Researcher: The target is a PRC-barrel domain-containing protein from Candidatus Thermoplasmatota.

Target sequence: MGDKSDEMMAGIKKKDPLSLLSRFVADKEGNRIGESISIYKDLLIIKKDGDYYAIPLKHVDELKGEEIHLKGIVQWKKAKELAEEWKKNV

Starting antibody Fv, with heavy (HC) and light (LC) chains each numbered sequentially: VH: QITLKESGPTLVKPTQTLTLTCTVSGFLSYFPSDHWIRQPPGKALEWLGVIYFMDLKDYNAAFMSRLTITKDNSKNQVVLTMNNMDPVDTATYYCARINTDIWVLAYWGQGTLVTVSS VL: DIQMTQSPSSLSASVGDRVTITCKASQDIEDDLAWYQQKPGKAPKLLIYDASSRATGVPDRFSGSGYGTDFTFTISSLQPEDIATYFCQQEYTPPWTFGQGTKLEIK

Predicted structure:
């Protein structure tokens, strides 16, 4: 019974943009690394320790409960650089 | 299943403006990002630009001064406008959409050859 | 911009041969690389994404590998229907850029 609901969510592309906001974000090892605050172009904007970082949406694996899980470990230098364009346009 | 089809003129004179329309049919994702790519005869594909699902755009810097991408959600259409066409712009023009399960350009239109010549 | 350098530019092989094509990125793109097949007069068809994952419906003889800057595409046993141009594309950052392609012919 629940499988059918899960299949319908998967069939509508799994990742409703609004459902990705205000979530804890965890890397593939389960370490919480920050919170999602916005989506900009194809980037998920996260806040961590007072700074902002951008993670490409393609690196999002799944939304599991209250957490967004990433496919890998964050490359923090690139993530900070990617967030610079978003900062300039907010 | 998603289908894309390019339509517009196949012959354009130098200095004229090209307008191509991509009509998308089938189920739409929450994250539709639509790209325009061209291929000059016998040459590599060249990415022109993208319109993201929230209407932001990115353009290839080589074309951005004469390139505009817009969309009409009521008709499921994405429109490419390219000003000041030149014979070197002769190419097959494709529209393509990201598959949001794998985040790659998996859905391509058949392409339309645009010839720019006097 | 990230340049994608593909080799060889053309290749002749016999049915049943193992075919290998390489693609080199001008900077680290992790595994953000796709391989496409394009037959004359047709749109590109996605074969491989994320460097090594086969797209749905793609035969097992097609495979990819690599990480960082050096990537390889392999056809394990060439079939007559595999005559096409093959090219890589980086999906790491815009502008999205493509290799020049490898034209594959049957001897």

Modeller: Every structure and binding outcome here is a computed prediction, and none comes from an assay.

Researcher: In round one, HC W103 rests against target L57 and K58. How does binding shift, if at all, with HC W103L?

Modeller: It is predicted to shift downward, so W103 stays. The variant has no reliable placement on the target, which leaves no contacts to explain the loss.

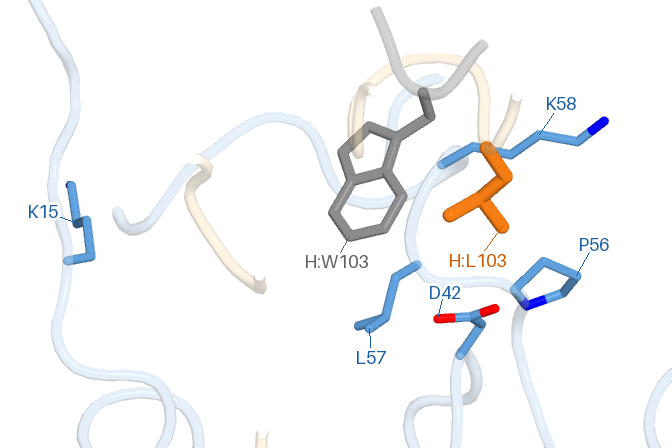
HC W103L, with the old side chain gray, the new one orange, and target K15, D42, P56, L57 and K58 blue. Throughout, dashed lines are the polar contacts of just the one model drawn; only those that persist from model to model count as bonds in the text.

Researcher: HC Y30 lies against target I12, D16 and P17. With HC Y30T, would binding get stronger?

Modeller: No, predicted binding stays about the same, and Y30 remains. Threonine only grazes target D16, and LC E30 loses its packing against target Q75. The ring's contacts seem to add little in this pose.

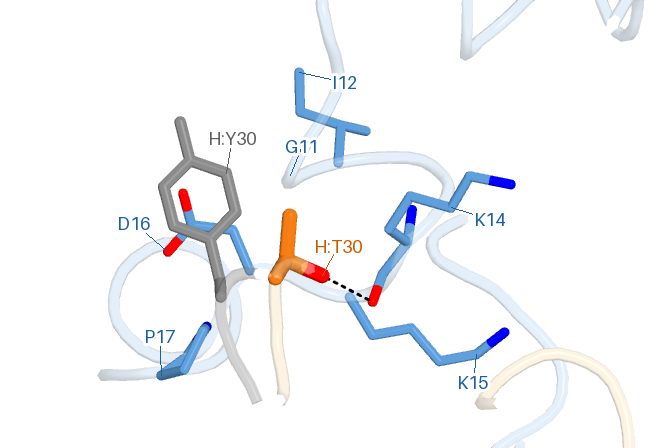
HC Y30T beside target I12, D16 and P17.

Researcher: HC F53 touches target P17, I39 and L57. Is binding enhanced by HC F53Y?

Modeller: No, it is essentially unaltered in the prediction, so F53 stays. Tyrosine keeps only target P17, but HC F31 picks up target I39, perhaps compensating on this nonpolar patch.

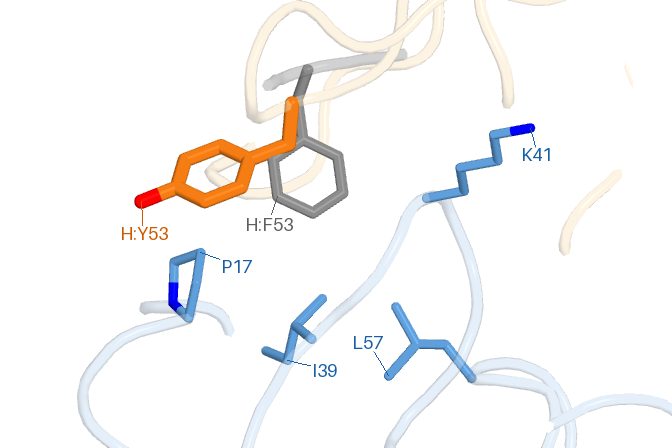
HC F53Y with target P17, I39, K41 and L57.

Researcher: HC K57 just brushes target K41. Does binding shift with HC K57Q?

Modeller: No shift is predicted, and the baseline holds. Glutamine brushes the same lysine, probably too lightly for the removal of a positive charge to matter.

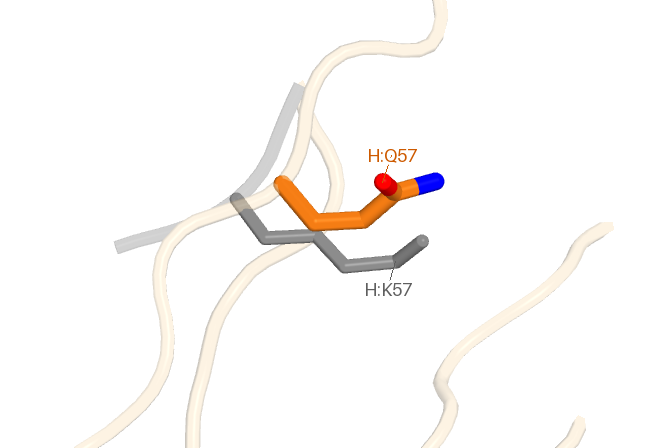
HC K57Q, with no target residue near enough to draw.

Researcher: LC E91 forms a salt bridge with target K58. If the binder carried LC E91Y, would it bind more strongly?

Modeller: No, modelled binding is about the same, so E91 stays. Tyrosine hardly reaches target K58, and LC E30 stops packing against target Q75. LC D32 and D50 also pair with that lysine, which may make one bridge dispensable.

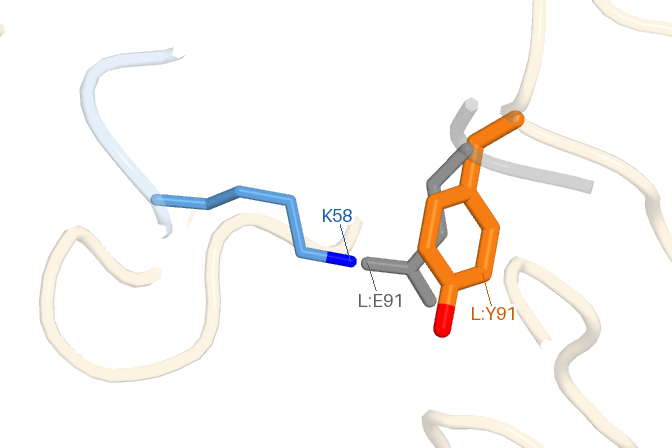
LC E91Y beside target K58.

Researcher: Back to HC W103, in CDR-H3, against target L57 and K58. Does HC W103G enhance binding?

Modeller: Yes, predicted binding is enhanced, and this becomes the baseline. Glycine scarcely meets target K58, but the antibody repositions and HC D101 gains a backbone hydrogen bond to target K71. Packing is lost between HC F53 and target I39, and between LC E30 and target Q75. Flexible and without a side chain, glycine may let the loop settle as neither tryptophan nor leucine allows.

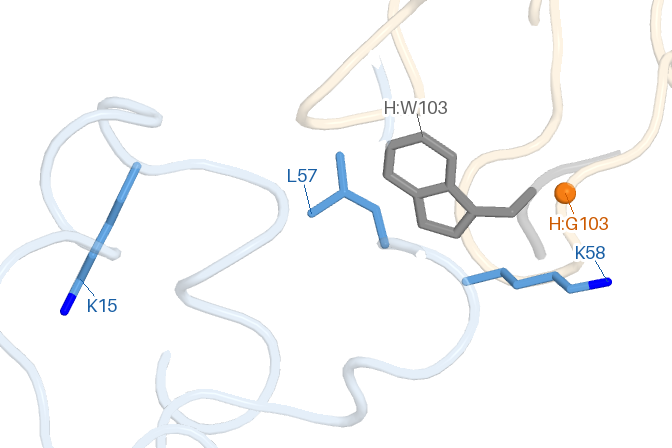
HC W103G with target K15, L57 and K58.

Researcher: HC S33 has no consistent target contact. Which way, if any, does HC S33Q shift binding?

Modeller: Computed binding doesn't shift, so serine stays. The pose moves, glutamine skims target D42, and HC F53 regains target I39, apparently without net benefit.

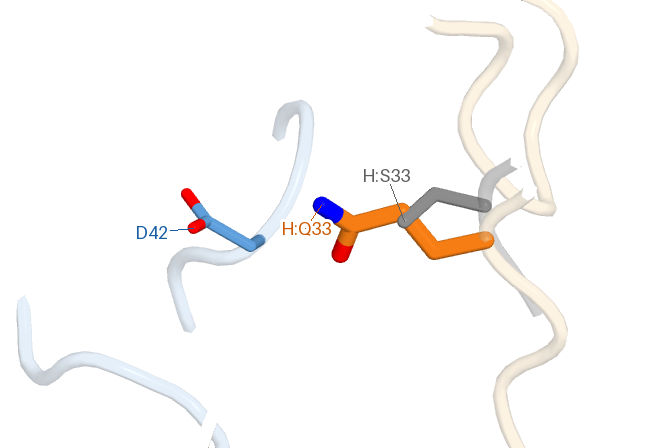
HC S33Q beside target D42.

Researcher: HC Y52, in CDR-H2, leans on target loop residues K41 and D42. Would HC Y52T strengthen binding?

Modeller: No, it is predicted to weaken greatly, and Y52 is kept. No dependable pose emerges. A short, branched threonine probably cannot replace the broad surface that the ring offers this loop.

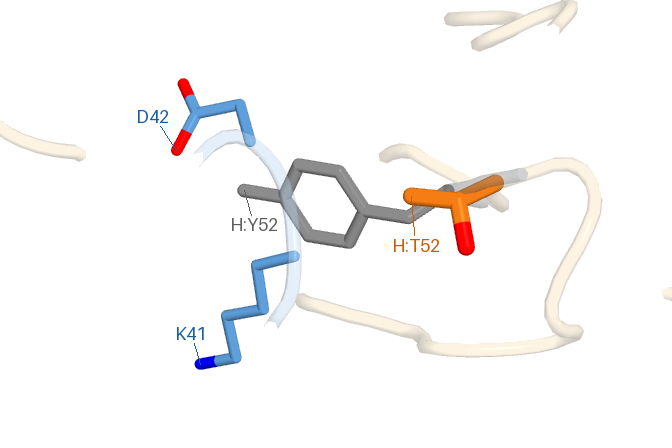
HC Y52T laid onto the earlier design's pose, with target K41 and D42.

Researcher: HC D55 makes no lasting contact with the target. Is binding enhanced by HC D55G?

Modeller: No, it is computed to be essentially unaltered, and D55 remains. The pose changes, but glycine finds no steady partner either, suggesting that this position contributes little.

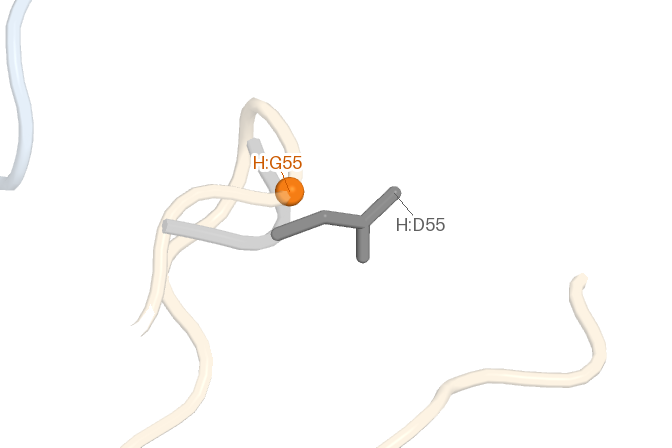
HC D55G, with no target residue within drawing range.

Researcher: HC N99 also lacks a steady target partner. How does binding shift with HC N99D?

Modeller: It doesn't shift in the prediction, so N99 stays. Aspartate is likewise unengaged, and LC Y92 loses its packing against target K78. The added charge probably sits too far from the target's lysines to help.

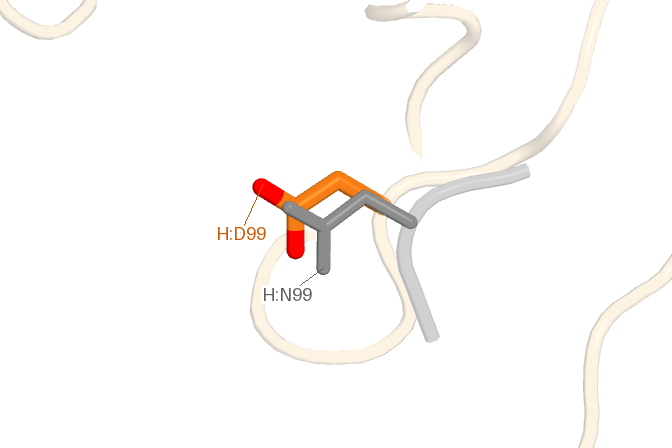
HC N99D, with no target residue close enough to show.

Researcher: HC D101 has a salt bridge to target K13 and a backbone hydrogen bond to target K71. Would binding get stronger with HC D101L?

Modeller: No, it is expected to weaken, so D101 stays. In an altered pose, leucine keeps the backbone bond and touches target S5 and M9. That packing apparently fails to repay the lost salt bridge.

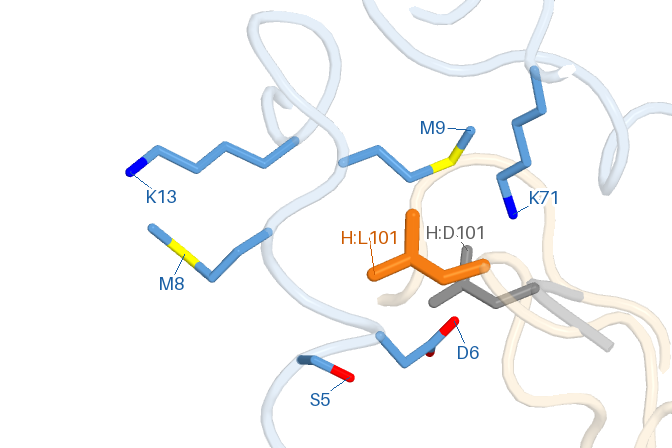
HC D101L with target S5, M9, K13 and K71.

Researcher: HC F31, in CDR-H1, sits against target P17, L20 and L57. Does HC F31L enhance binding?

Modeller: Yes, modelled binding is enhanced, and F31L joins W103G in the baseline. Leucine holds target P17 and L57 but gives up L20, while LC Y92 comes off target K78. A smaller hydrophobic group may suit this pose, though the contacts alone don't explain the gain.

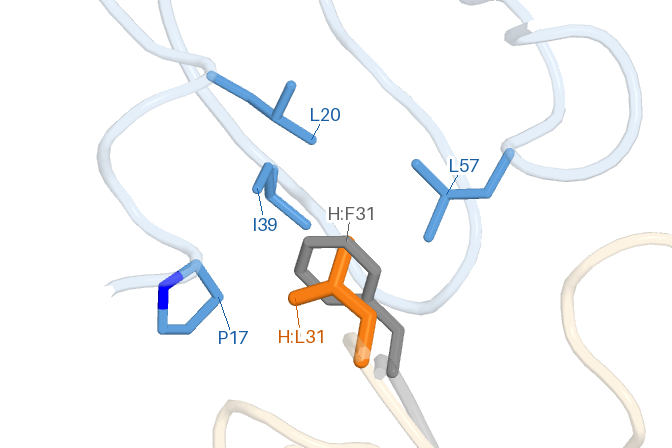
HC F31L with target P17, L20, I39 and L57.

Researcher: On this baseline, HC S33 still has no stable target contact. Does HC S33Q shift binding here?

Modeller: Predicted binding shifts downward, so serine remains. Glutamine again skims target D42, the pose moves, and HC F27 meets target E7. The same mutation is neutral alongside HC F31, so its effect seems to depend on its neighbours.

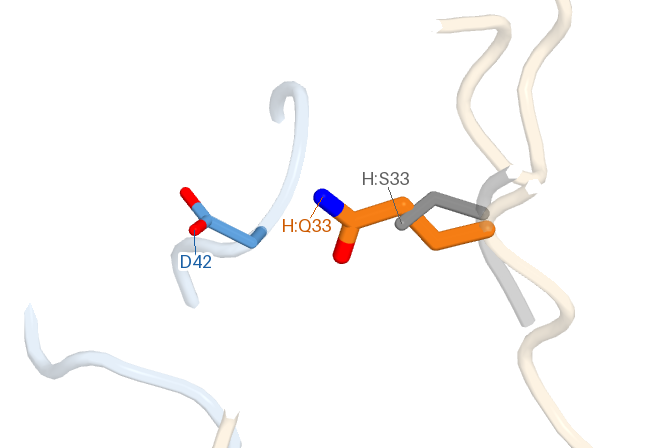
HC S33Q shown with target D42.

Researcher: HC F27 contacts target D6, and HC Y52 contacts target K41 and D42. Would HC F27K/Y52D bind more strongly?

Modeller: No, predicted binding is far weaker, and neither mutation is kept. The complex cannot be placed with confidence. Losing the Y52 ring is a plausible cause, given Y52T, but F27K's share is unknown.

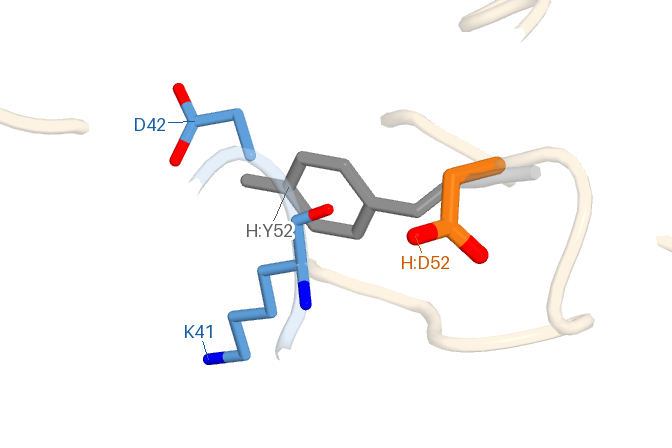
HC Y52D laid onto the earlier design's pose, with target K41 and D42.

Researcher: HC L31 touches target P17 and L57. Is binding enhanced by HC L31W?

Modeller: No, it is diminished in the prediction, and L31 stays. Tryptophan adds target L20 to those contacts, and HC F53 reaches target I39 as the antibody moves. The bulky double ring may force a poorer overall fit despite touching more.

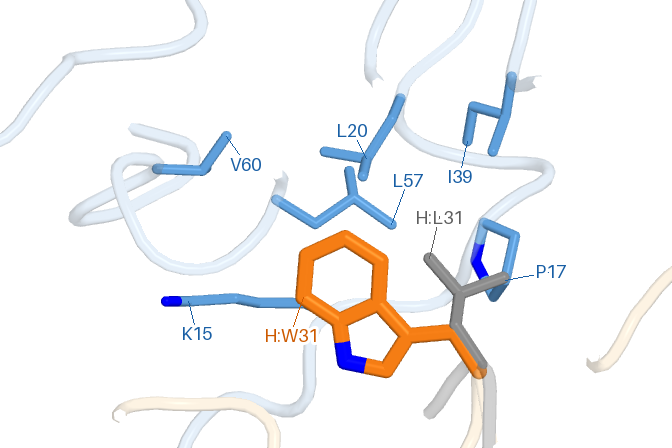
HC L31W among target P17, L20, I39 and L57.

Researcher: HC M54, in CDR-H2, only grazes target I39. How does binding shift, if at all, with HC M54D?

Modeller: It is predicted to shift upward, making the baseline HC F31L/M54D/W103G. Aspartate hydrogen-bonds to the backbone of target K41. In the adjusted pose, HC F53 meets target I39, HC Y107 hydrogen-bonds to target D6 and LC Y92 regains target K78, while HC D58 loses its packing against target K41. Replacing an underused methionine with an acceptor for a backbone NH plausibly anchors the loop.

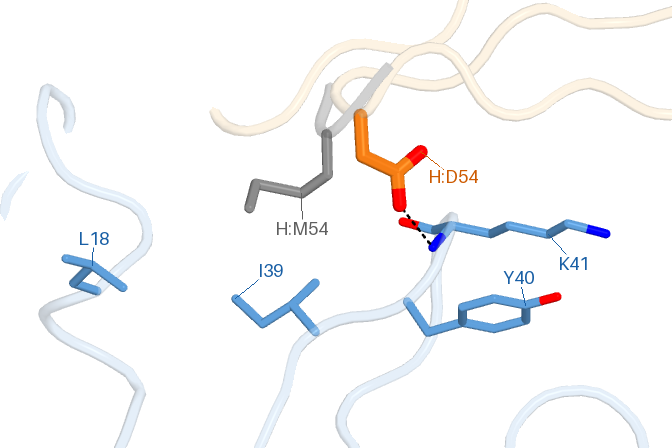
HC M54D with target L18, I39, Y40 and K41.

Researcher: HC L31 now touches target P17, I39 and L57, while HC S33 has no regular partner. Would HC L31F/S33Q make binding stronger?

Modeller: Yes, computed binding gets stronger, and both mutations enter the baseline. Phenylalanine keeps those contacts and adds target K13 and L20, while glutamine brushes target D42. As the pose changes, HC Y30 forms a backbone-to-backbone hydrogen bond with target K13 and trades target M9 for D16. HC F53 gains target K41, and HC Y107 loses its bond to target D6.

Neither mutation can take the credit alone. Earlier, leucine outperforms phenylalanine and S33Q never helps, so the pair may benefit from each other or from HC D54.

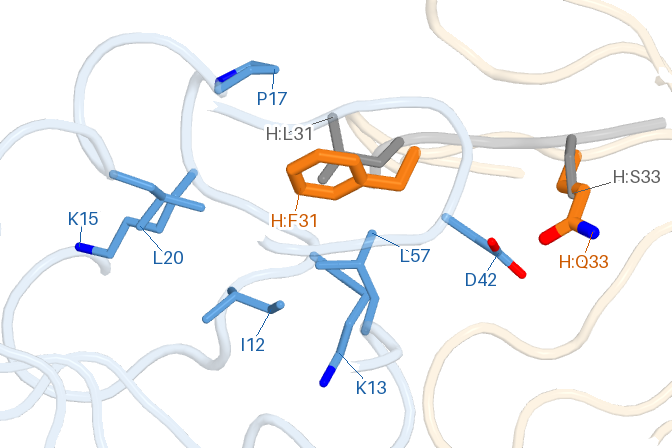
HC L31F/S33Q with target K13, P17, L20, D42 and L57.

Researcher: HC L56 lies against target Y40 and K41, and HC G103 hardly reaches target K58. Does HC L56A/G103Q enhance binding?

Modeller: No, predicted binding is diminished, and the baseline holds. Alanine keeps only target K41, while glutamine settles against target K58. HC Y30 loses its backbone bond to target K13, HC F53 leaves target K41, and LC D32 loses a salt bridge to target K78. Reduced packing at HC 56, renewed bulk at HC 103, or both could be responsible.

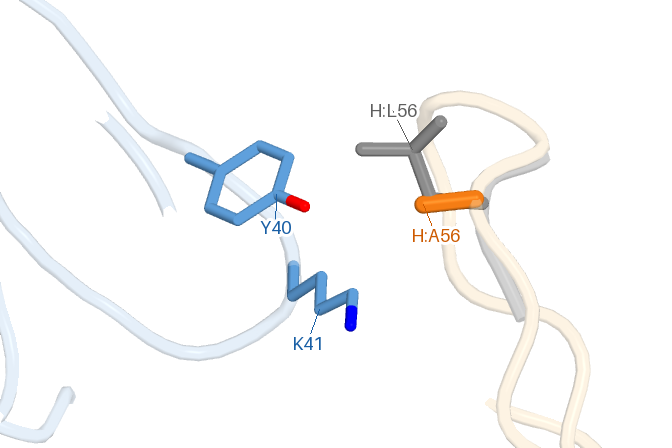
HC L56A beside target Y40 and K41.

Researcher: Which design comes out best overall?

Modeller: The one carrying HC S33Q/M54D/W103G, with HC 31 back at its original phenylalanine. It is predicted to bind far better than the starting antibody, and its interface is modelled with confidence.

Final sequence: VH: QITLKESGPTLVKPTQTLTLTCTVSGFLSYFPQDHWIRQPPGKALEWLGVIYFDDLKDYNAAFMSRLTITKDNSKNQVVLTMNNMDPVDTATYYCARINTDIGVLAYWGQGTLVTVSS VL: DIQMTQSPSSLSASVGDRVTITCKASQDIEDDLAWYQQKPGKAPKLLIYDASSRATGVPDRFSGSGYGTDFTFTISSLQPEDIATYFCQQEYTPPWTFGQGTKLEIK

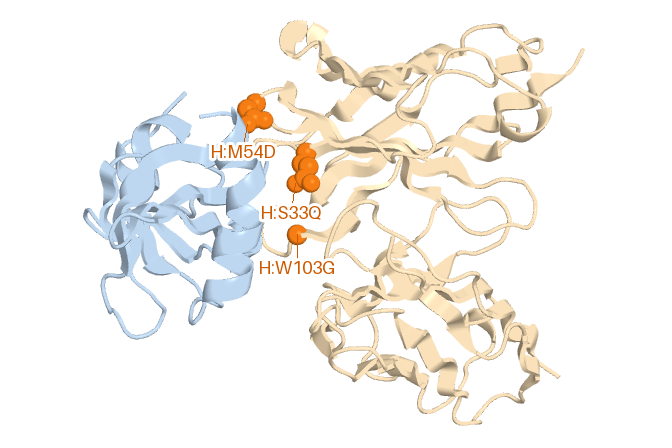
The whole final complex, with the target pale blue, the binder pale orange, and side chains that differ from the start as orange spheres.

Researcher: So what does this target want from a binder?

Modeller: The predictions favor nonpolar cover for target P17, L20, I39 and L57, supplied by HC F31 and F53, with HC Y30 along the neighbouring target stretch from K13 to P17. HC 31 suits phenylalanine or leucine, depending on its surroundings. At target Y40, K41 and D42, they favor the HC Y52 ring, a hydrogen-bond acceptor such as aspartate at HC 54, and possibly leucine at HC 56.

The favored design also meets the target's lysines with acidic residues: HC D101 pairs with target K13, HC D58 with target K41, LC D32, D50 and E91 with target K58, and LC E30 and D32 with target K78. These need not matter equally, since replacing HC D101 costs predicted binding while replacing LC E91 does not.

At HC 103, the predictions favor glycine, even though it makes almost no contact. They argue against tryptophan at HC 31, leucine at HC 101 or 103 and, above all, a small polar residue in place of HC Y52.